The target was a MarR family transcriptional regulator from Bacteroidota.

Target sequence: MSEEEFDVMDELYFVQSFDYLKETLELGTKEILTALDSLYKQGLIKCLTAPDEECFYTVNVLEEGEKLFFLATKKGLMAHNTI

Starting antibody Fv, with heavy (HC) and light (LC) chains each numbered sequentially: VH: EVQLVESGGGLVQPGGSLRLSCAASGFTFSDYIMNWVRQAPGKGLEWVGEITPKELDNTTHYAESVKGRFTISRDDSKNSLYLQMNSLKTEDTAVYYCARKVVPLLDPDLPRGGLDPWGQGTTVTVSS VL: DIVMTQTPLSLSVTPGQPASISCKSSQSLSFAPGHYYLNWVLQKPGQSPQRLIYEASNRASGVPDRFSGSGSGTDFTLKISRVEAEDVGVYYCMQTRRSITFGQGTKLEIK

Modelled complex:
């Protein structure tokens, strides 16, 4: 897990919007989207269209991520607690 | 009862090899990140390494002081954690503990965070 | 690696008196609001280490309420309100953000 991915995961123990991540992290939009895309492809986060509505389709995080919400999966939380 | 029991310690010459075992009981061993921690005589605690569950591909990580010489493995069918120690040095003399990492917020029924439980330890002495 | 610095490294305390141990990390240990990667471990003489405090301030099962943890970010404190003879041992702070690193330990003795 990269430094950027780890810092993003710090914020995803609870559902968070992209805007929250942008305001909270000292990272640019491209860095955040790249980290989210990598985490999503590894199955470490899931995407939501609203705080209580999961995406059940395959998401293109690089294109759609700015309008989405995110939450760590159980696998993601475990991966966040290792190197 | 959640329990970890180490075994396999002993006296070995510098350059030698030794394999430690840690038997787990009372929890679903295959679900947890497992760790080795050591303590040299009269010294503090030093993390040795970790191994992840199969869900995370049993990836291992090591302290720089042991990288390339020590190998952590697990056998989930036997609820067992192992530490293979090669090219042993006198500075590897220590009590070796296994410990379970408790992931925050992963399981609401378990205490959150830290290393719990710890085993009772097994002593490794590397001496001429 | 995150460096953990404990002070003091040794304490000699009269029974019934308070004790305080400081732990400072080289990086923030915060995750999510109100959650921390900081833990305290006690090793009593001749025993294996045992979890004392998790997430900076939560006592592990069976830990007496005279033990309390506090702090946030990079600065954390363990306090014992009234030291008893059974509290003798070495206290370690430990971070679990990525790898695991320990402070140097604080040896608590009875004066």
């Amino acid at each position: 897990m990269s430094e950027e991915e780890f810092d993003v995961m710090d914020e995803l123990y609870f559902v968070q919007s992209f805007d929250y991540l942008k305001e909270t992290l000292e990272l640019g939009t491209k860095e955040i989207l790249t980290a989210l895309d990598s985490l999503y492809k590894q199955g470490l986060i899931k995407c939501l269209t609203a705080p209580d509505e999961e995406c059940f389709y395959t998401v293109n995080v690089l294109e759609e991520g700015e309008k989405l919400f995110f939450l760590a999966t159980k696998k993601g939380l475990m991966a966040h607690n290792t190197i | 009862e959640v329990q970890l029991v180490e075994s396999g310690g002993g006296l070995v010459q510098p350059g030698g090899s030794l394999r430690l075992s840690c038997a787990a009981s009372g929890f679903t061993f295959s679900d947890y990140i497992m760790n080795w921690v050591r303590q040299a005589p009269g010294k503090g605690l030093e993390w040795v390494g970790e191994i992840t569950p199969k869900e995370l591909d049993n990836t291992t990580h090591y302290a720089e002081s042991v990288k390339g010489r020590f190998t952590i493995s697990r056998d989930d069918s036997k609820n067992s954690l192992y530490l293979q120690m090669n090219s042993l040095k006198t500075e590897d003399t220590a009590v070796y503990y296994c410990a379970r990492k408790v992931v925050p917020l992963l399981d609401p029924d378990l205490p959150r965070g830290g290393l719990d439980p710890w085993g009772q330890g097994t002593t490794v002495t590397v001496s001429s | 690696d995150i460096v953990m610095t404990q002070t003091p490294l040794s304490l000699s305390v009269t029974p019934g008196q308070p004790a305080s141990i400081s732990c400072k990390s080289s990086q923030s240990l915060s995750f999510a609001p109100g959650h921390y990667y900081l833990n305290w471990v006690l090793q009593k003489p001749g025993q294996s280490p045992q979890r004392l405090i998790y997430e900076a301030s939560n006592r592990a099962s069976g830990v007496p309420d005279r033990f309390s943890g506090s702090g946030s970010g990079t600065d954390f404190t363990l306090k014992i309100s009234r030291v008893e003879a059974e509290d003798v041992g070495v206290y370690y702070c430990m971070q679990t953000r990525r790898s695991i690193t320990f402070g140097q330990g604080t040896k608590l003795e009875i004066k």

All structures and binding effects here were predicted from computer models of the interface, not measured.

The first mutation, HC Leu106→Ile, seemed to leave predicted affinity intact. In CDR-H3, the leucine had rested against target Lys74, and the isoleucine reached target Leu77 and Met78 as well. Touching more of this helix brought no clear benefit, so the starting design remained the baseline.

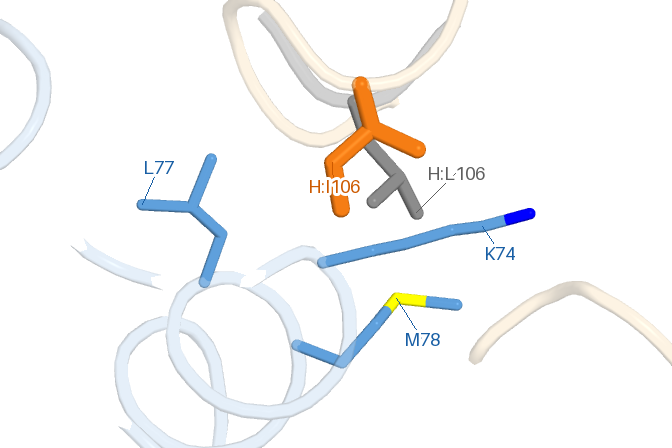
HC Leu106→Ile beside target Lys74, Leu77 and Met78, with the old side chain gray, the new one orange and the target residues blue. Dashes in these pictures mark polar contacts in a single prediction; the description keeps to bonds found in a majority of the models.

Modeling suggested that, upon HC Lys101→Tyr, the binder retained its affinity. This CDR-H3 lysine had packed against target Asn81 and hydrogen-bonded to its backbone, and tyrosine also packed and bonded with that residue. Elsewhere, LC Tyr37 gained a hydrogen bond to target Tyr13 while HC Glu50 lost one to target Thr82. The changes may have offset each other, and the mutation was not kept.

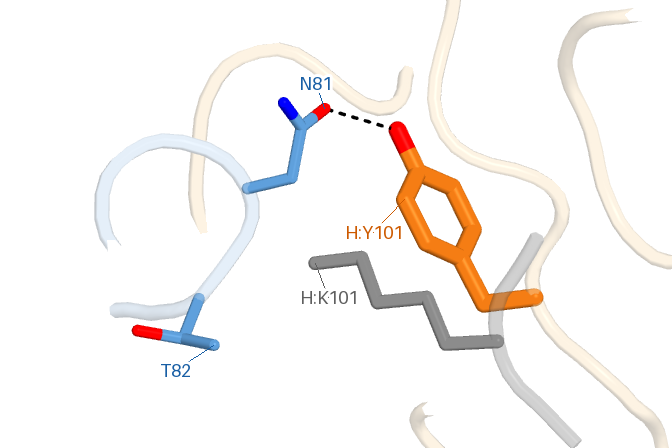
HC Lys101→Tyr with target Asn81 and Thr82.

If LC Ser99→Ile was made, the binder was predicted to bind about equally well. Both side chains at this CDR-L3 position lay against target Ile83. A larger hydrophobic partner might seem to suit an isoleucine, but neither that nor a new salt bridge from LC Arg97 to target Glu3 displaced the baseline.

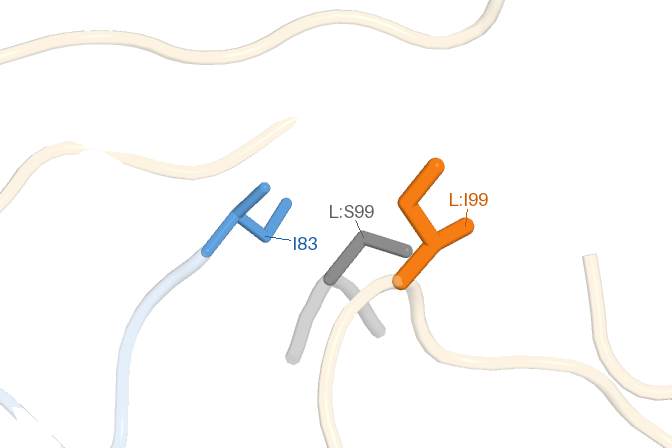
LC Ser99→Ile next to target Ile83.

HC Pro104→Val/LC Arg98→Ile likely made a far poorer binder than the baseline, according to the model. The CDR-H3 proline had only grazed the target, whereas the CDR-L3 arginine had formed a salt bridge with target Glu3, bonded to the backbone of target Ser2 and leaned on target Phe6. Isoleucine could supply neither polar interaction, and removing proline may have loosened its loop. The variant could not be placed reliably, so both explanations remained inferences.

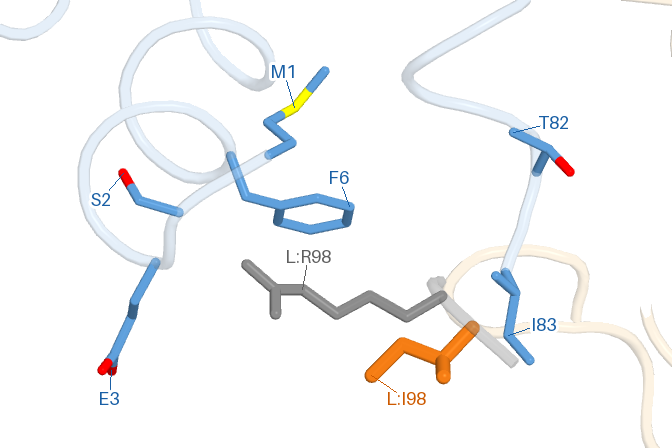
LC Arg98→Ile with target residues including Ser2, Glu3 and Phe6.

Introduced into the binder, HC Ile33→Tyr/LC Arg97→Val gave a severely compromised computed affinity. The CDR-H1 isoleucine had touched target Asn81, while the CDR-L3 arginine had lain against target Phe6 and paired with target Asp7 and Asp10. No dependable structure emerged. Lost charge pairing and crowding by the tyrosine were both plausible causes, and this variant could not separate them.

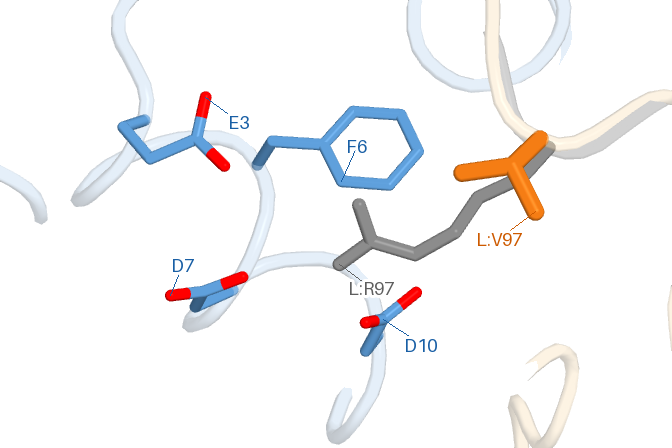
LC Arg97→Val, laid onto the earlier design's pose, near target Glu3, Phe6, Asp7 and Asp10.

LC Arg98→Leu, made alone, was expected to weaken binding. Leucine could in principle still cover target Phe6, but it had no charge for target Glu3 and no side-chain donor for the Ser2 backbone. Although the binding geometry was uncertain, this single mutation suggested that hydrophobic bulk could not replace the arginine's polar end.

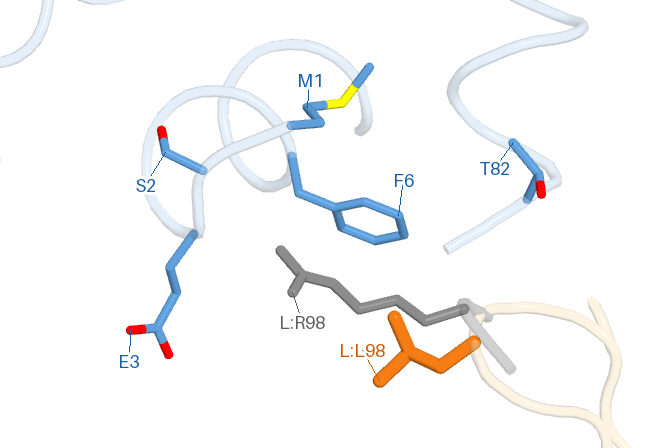
LC Arg98→Leu near target Ser2, Glu3 and Phe6.

HC Val103→Thr/LC Arg98→Val seemed to diminish predicted affinity greatly. The valine in CDR-H3 had packed against target Leu77 and Asn81, and threonine put a hydroxyl into that partly hydrophobic contact. The LC mutation again removed the charge facing target Glu3. Either could have contributed, and the model settled on no trustworthy arrangement.

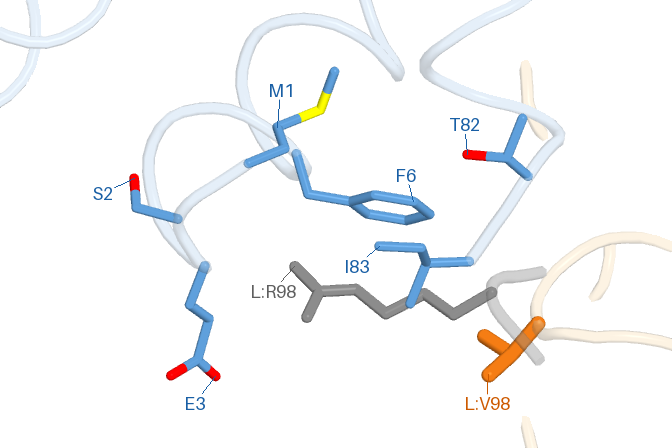
LC Arg98→Val with target Ser2, Glu3, Phe6 and Ile83.

Modeling suggested that, upon HC Leu56→Tyr, the binder lost affinity. This CDR-H2 leucine had nestled against target Lys75, Met78 and Ala79, a helical surface suited to an aliphatic side chain. The longer, rigid tyrosine perhaps did not fit, though its contacts could not be established.

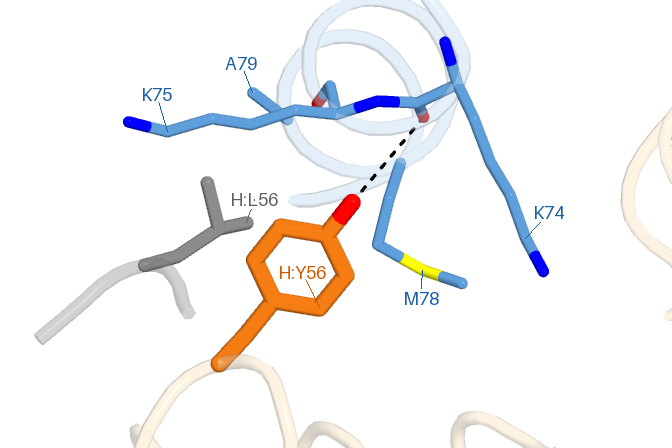
HC Leu56→Tyr beside target Lys75, Met78 and Ala79.

With HC Leu105→Gly, the binder was predicted to bind about as well as before. The CDR-H3 leucine had covered target Tyr13 and Phe14, whereas glycine merely brushed target Leu77. Meanwhile, LC Tyr37 picked up packing and a hydrogen bond with target Tyr13, which may have compensated. The leucine appeared dispensable, but the baseline kept it.

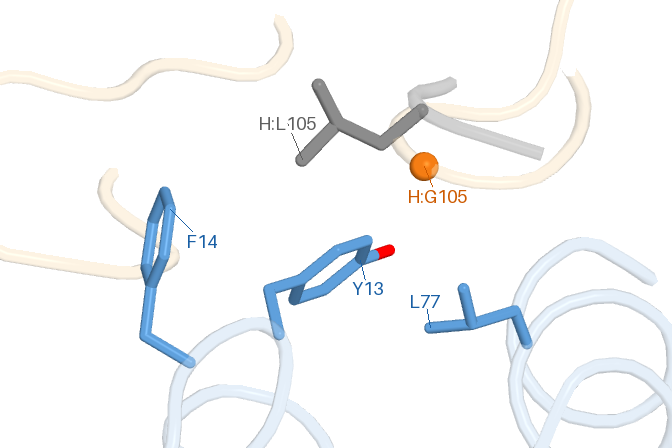
HC Leu105→Gly with target Tyr13, Phe14 and Leu77.

HC Leu105→Trp, at the same position, was modeled as a likely poorer binder than the baseline. An indole might have stacked with target Tyr13 and Phe14, but no credible complex was obtained. Since removing the side chain had been tolerated, excess bulk was a likelier explanation than loss of the leucine's contacts.

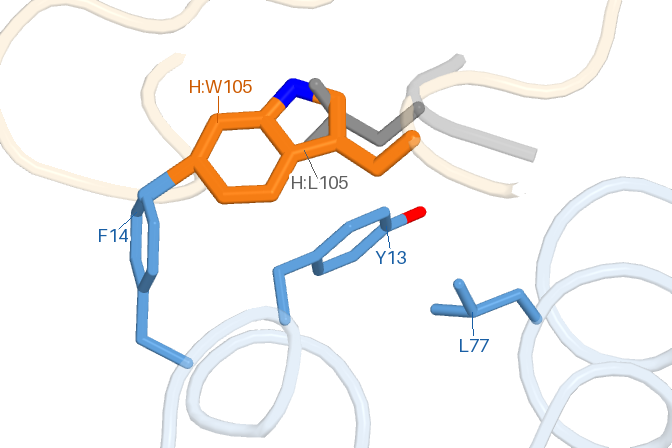
HC Leu105→Trp with target Tyr13, Phe14 and Leu77.

Introduced together, HC Leu106→Ile/LC Arg97→Leu gave a compromised predicted affinity. The HC mutation had been neutral alone, which pointed toward the LC one. The variant's placement was unresolved, but leucine could not have reproduced the arginine's salt bridges to target Asp7 and Asp10.

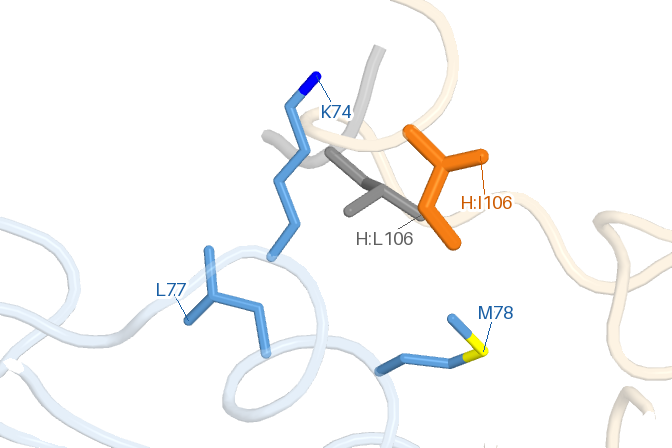
HC Leu106→Ile near target Lys74, Leu77 and Met78.

LC Thr96→Gln was expected to improve binding. The CDR-L3 threonine had made no consistent contact, and the longer glutamine only just reached target Asn81. Larger changes lay elsewhere: framework residue HC His61 shifted from target Ile83 to Thr82, packing on it and bonding to its backbone, and HC Ile33 also met target Thr82. HC Glu50 lost its hydrogen bonds to that end of the target. The benefit may therefore have been indirect. This variant became the baseline.

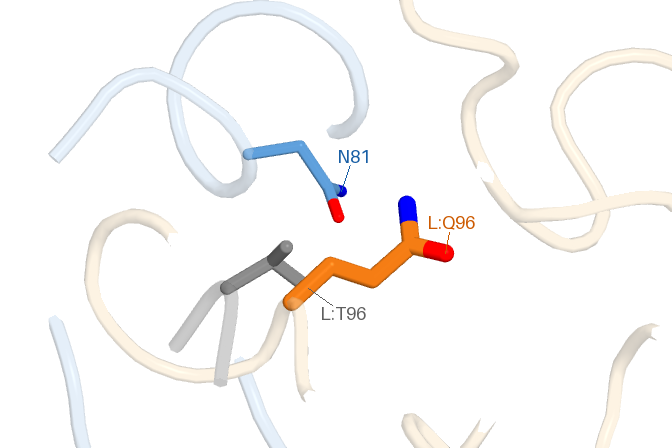
LC Thr96→Gln near target Asn81.

LC Phe31→Ile/Arg97→Phe seemed to diminish computed affinity sharply. In the new baseline, the CDR-L1 phenylalanine lay against target Tyr13, and the arginine touched target Phe6 while pairing with Asp10. The variant gave up both an aromatic contact and a positive charge, and yielded no reliable structure from which to apportion the loss.

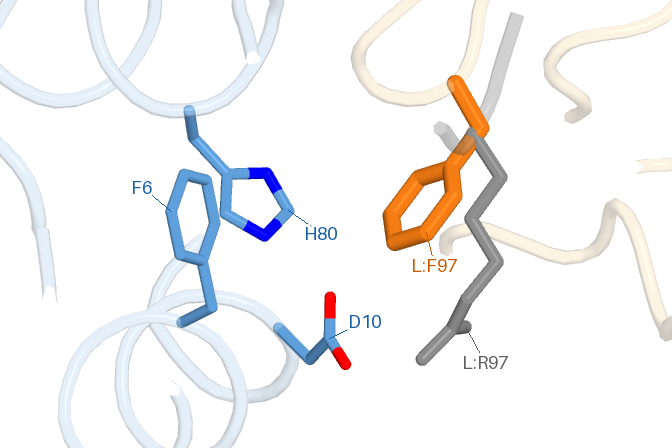
LC Arg97→Phe with target Phe6, Asp10 and His80.

Modeling suggested that, upon LC Tyr37→Lys, the binder gained affinity. The CDR-L1 tyrosine had hydrogen-bonded to target Asp10, Tyr13 and His80. Lysine gave up the Asp10 bond and the ring's packing, but kept the other bonds and added ones to target Asn81 and the His80 backbone. Its flexible chain and ammonium group probably suited the acceptors clustered at this helix end. The mutation joined LC Gln96 in the baseline.

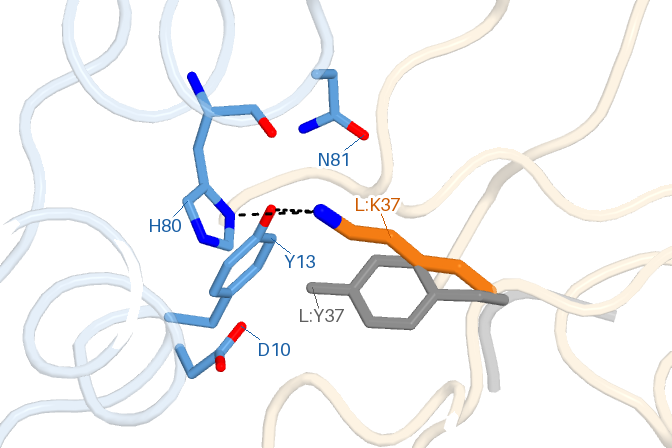
LC Tyr37→Lys among target Asp10, Tyr13, His80 and Asn81.

If HC Pro108→Ala/LC Lys37→Tyr was made, the binder was predicted to bind far worse. The restored tyrosine resumed its old contacts, without the bonds to target Asn81 and the His80 backbone. Neither proline nor alanine at the CDR-H3 position steadily touched the target. The reversion probably explained some of the loss, and a more flexible loop may have added to it, but the alanine was never tested alone.

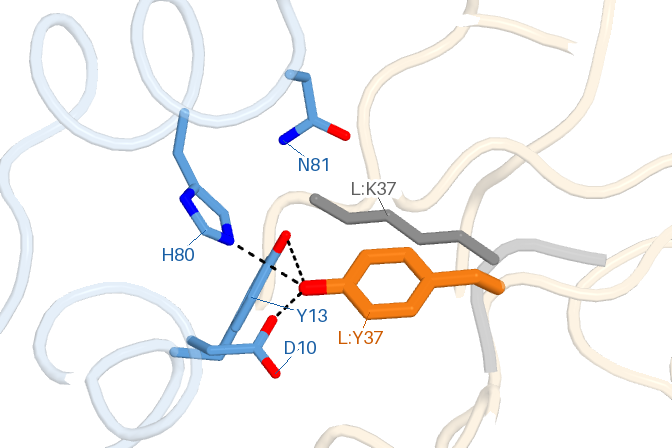
LC Lys37→Tyr among target Asp10, Tyr13, His80 and Asn81.

LC Ser30→Arg/Pro33→Asn, both in CDR-L1, likely made a better binder than the baseline, by the model's estimate. The serine had scarcely reached target Asp10, whereas arginine formed a salt bridge with target Glu11. Asparagine, like the proline, only skimmed target Tyr20, and LC Ala32 regained a backbone hydrogen bond with target Asp10. The new charge pair was an appealing explanation, but a change in loop shape could also have mattered. Both mutations were carried forward.

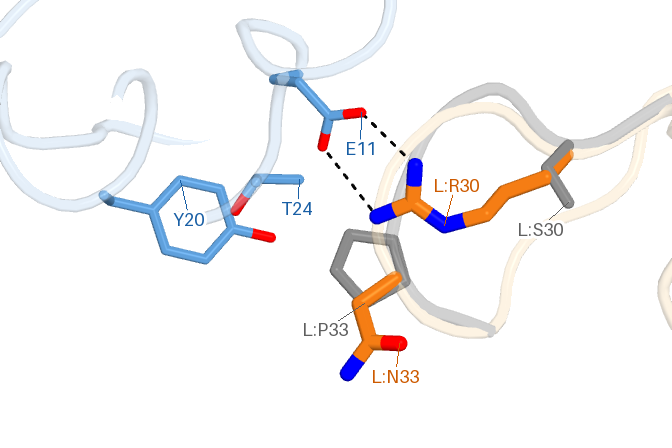
LC Ser30→Arg/Pro33→Asn with target Glu11, Tyr20 and Thr24.

Introduced into this baseline, HC Val103→Ile left predicted affinity conserved. Both residues packed against target Leu77, Met78 and Asn81. The extra carbon was apparently accommodated without finding a new partner, and valine stayed.

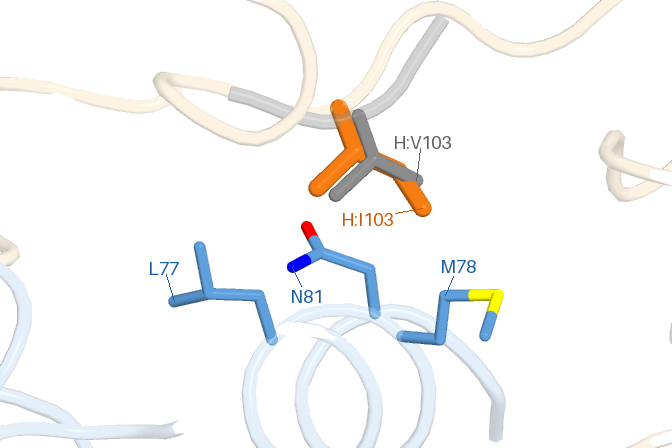
HC Val103→Ile against target Leu77, Met78 and Asn81.

LC Phe31→Leu was expected to weaken binding greatly. Leucine still touched target Tyr13 and also reached Asp10, and its neighbors gained contacts, although HC Glu55 lost touch with target Lys75. These contacts did not explain so large a loss. One possibility was that target Tyr13 favored a flat aromatic partner.

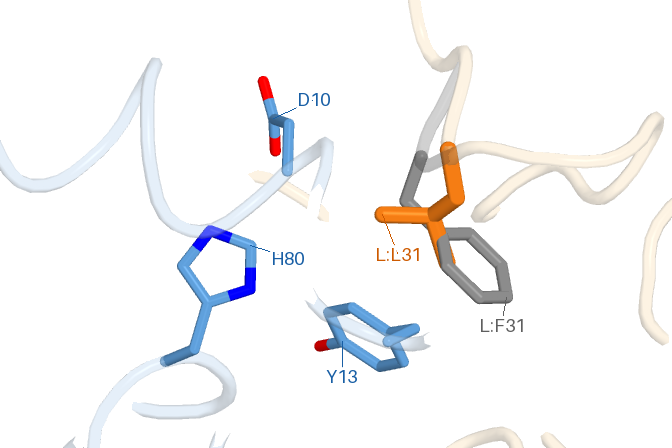
LC Phe31→Leu with target Asp10, Tyr13 and His80.

The best design overall carried LC Ser30→Arg/Pro33→Asn/Tyr37→Lys/Thr96→Gln with an unchanged HC, and was predicted to bind far better than the starting antibody.

Final sequence: VH: EVQLVESGGGLVQPGGSLRLSCAASGFTFSDYIMNWVRQAPGKGLEWVGEITPKELDNTTHYAESVKGRFTISRDDSKNSLYLQMNSLKTEDTAVYYCARKVVPLLDPDLPRGGLDPWGQGTTVTVSS VL: DIVMTQTPLSLSVTPGQPASISCKSSQSLRFANGHYKLNWVLQKPGQSPQRLIYEASNRASGVPDRFSGSGSGTDFTLKISRVEAEDVGVYYCMQQRRSITFGQGTKLEIK

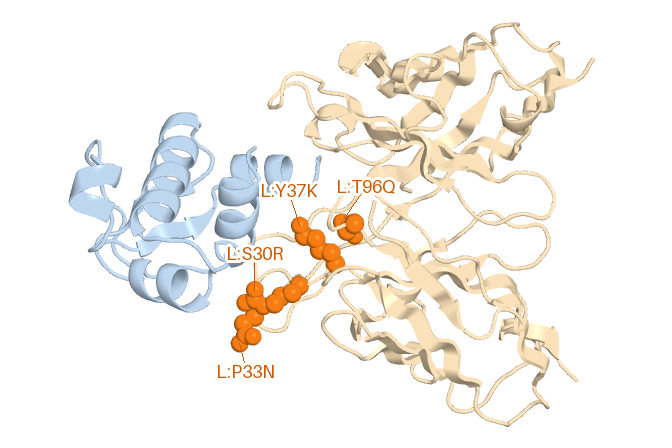
The whole final complex, with the target pale blue, the binder pale orange and the side chains that differ from the start as orange spheres.

Taken together, the predictions favored positive LC side chains along the target's acidic helix: Arg98 facing target Glu3, Arg97 facing target Asp10, and Arg30, introduced only alongside LC Asn33, facing target Glu11. They preferred phenylalanine at LC 31 against target Tyr13, lysine at LC 37 to donate hydrogen bonds to target Tyr13, His80 and Asn81, and glutamine at LC 96 nearby. On the HC, medium-sized aliphatic residues suited the target surface from Lys75 to Asn81, with leucine at position 56 and valine or isoleucine at 103.

The predictions disfavored every variant with a hydrophobic replacement for LC Arg97 or Arg98, an aliphatic residue at LC 31, or a large aromatic one at HC 56 or 105. Additional contacts alone were a poor guide, since several variants gained them with no computed benefit.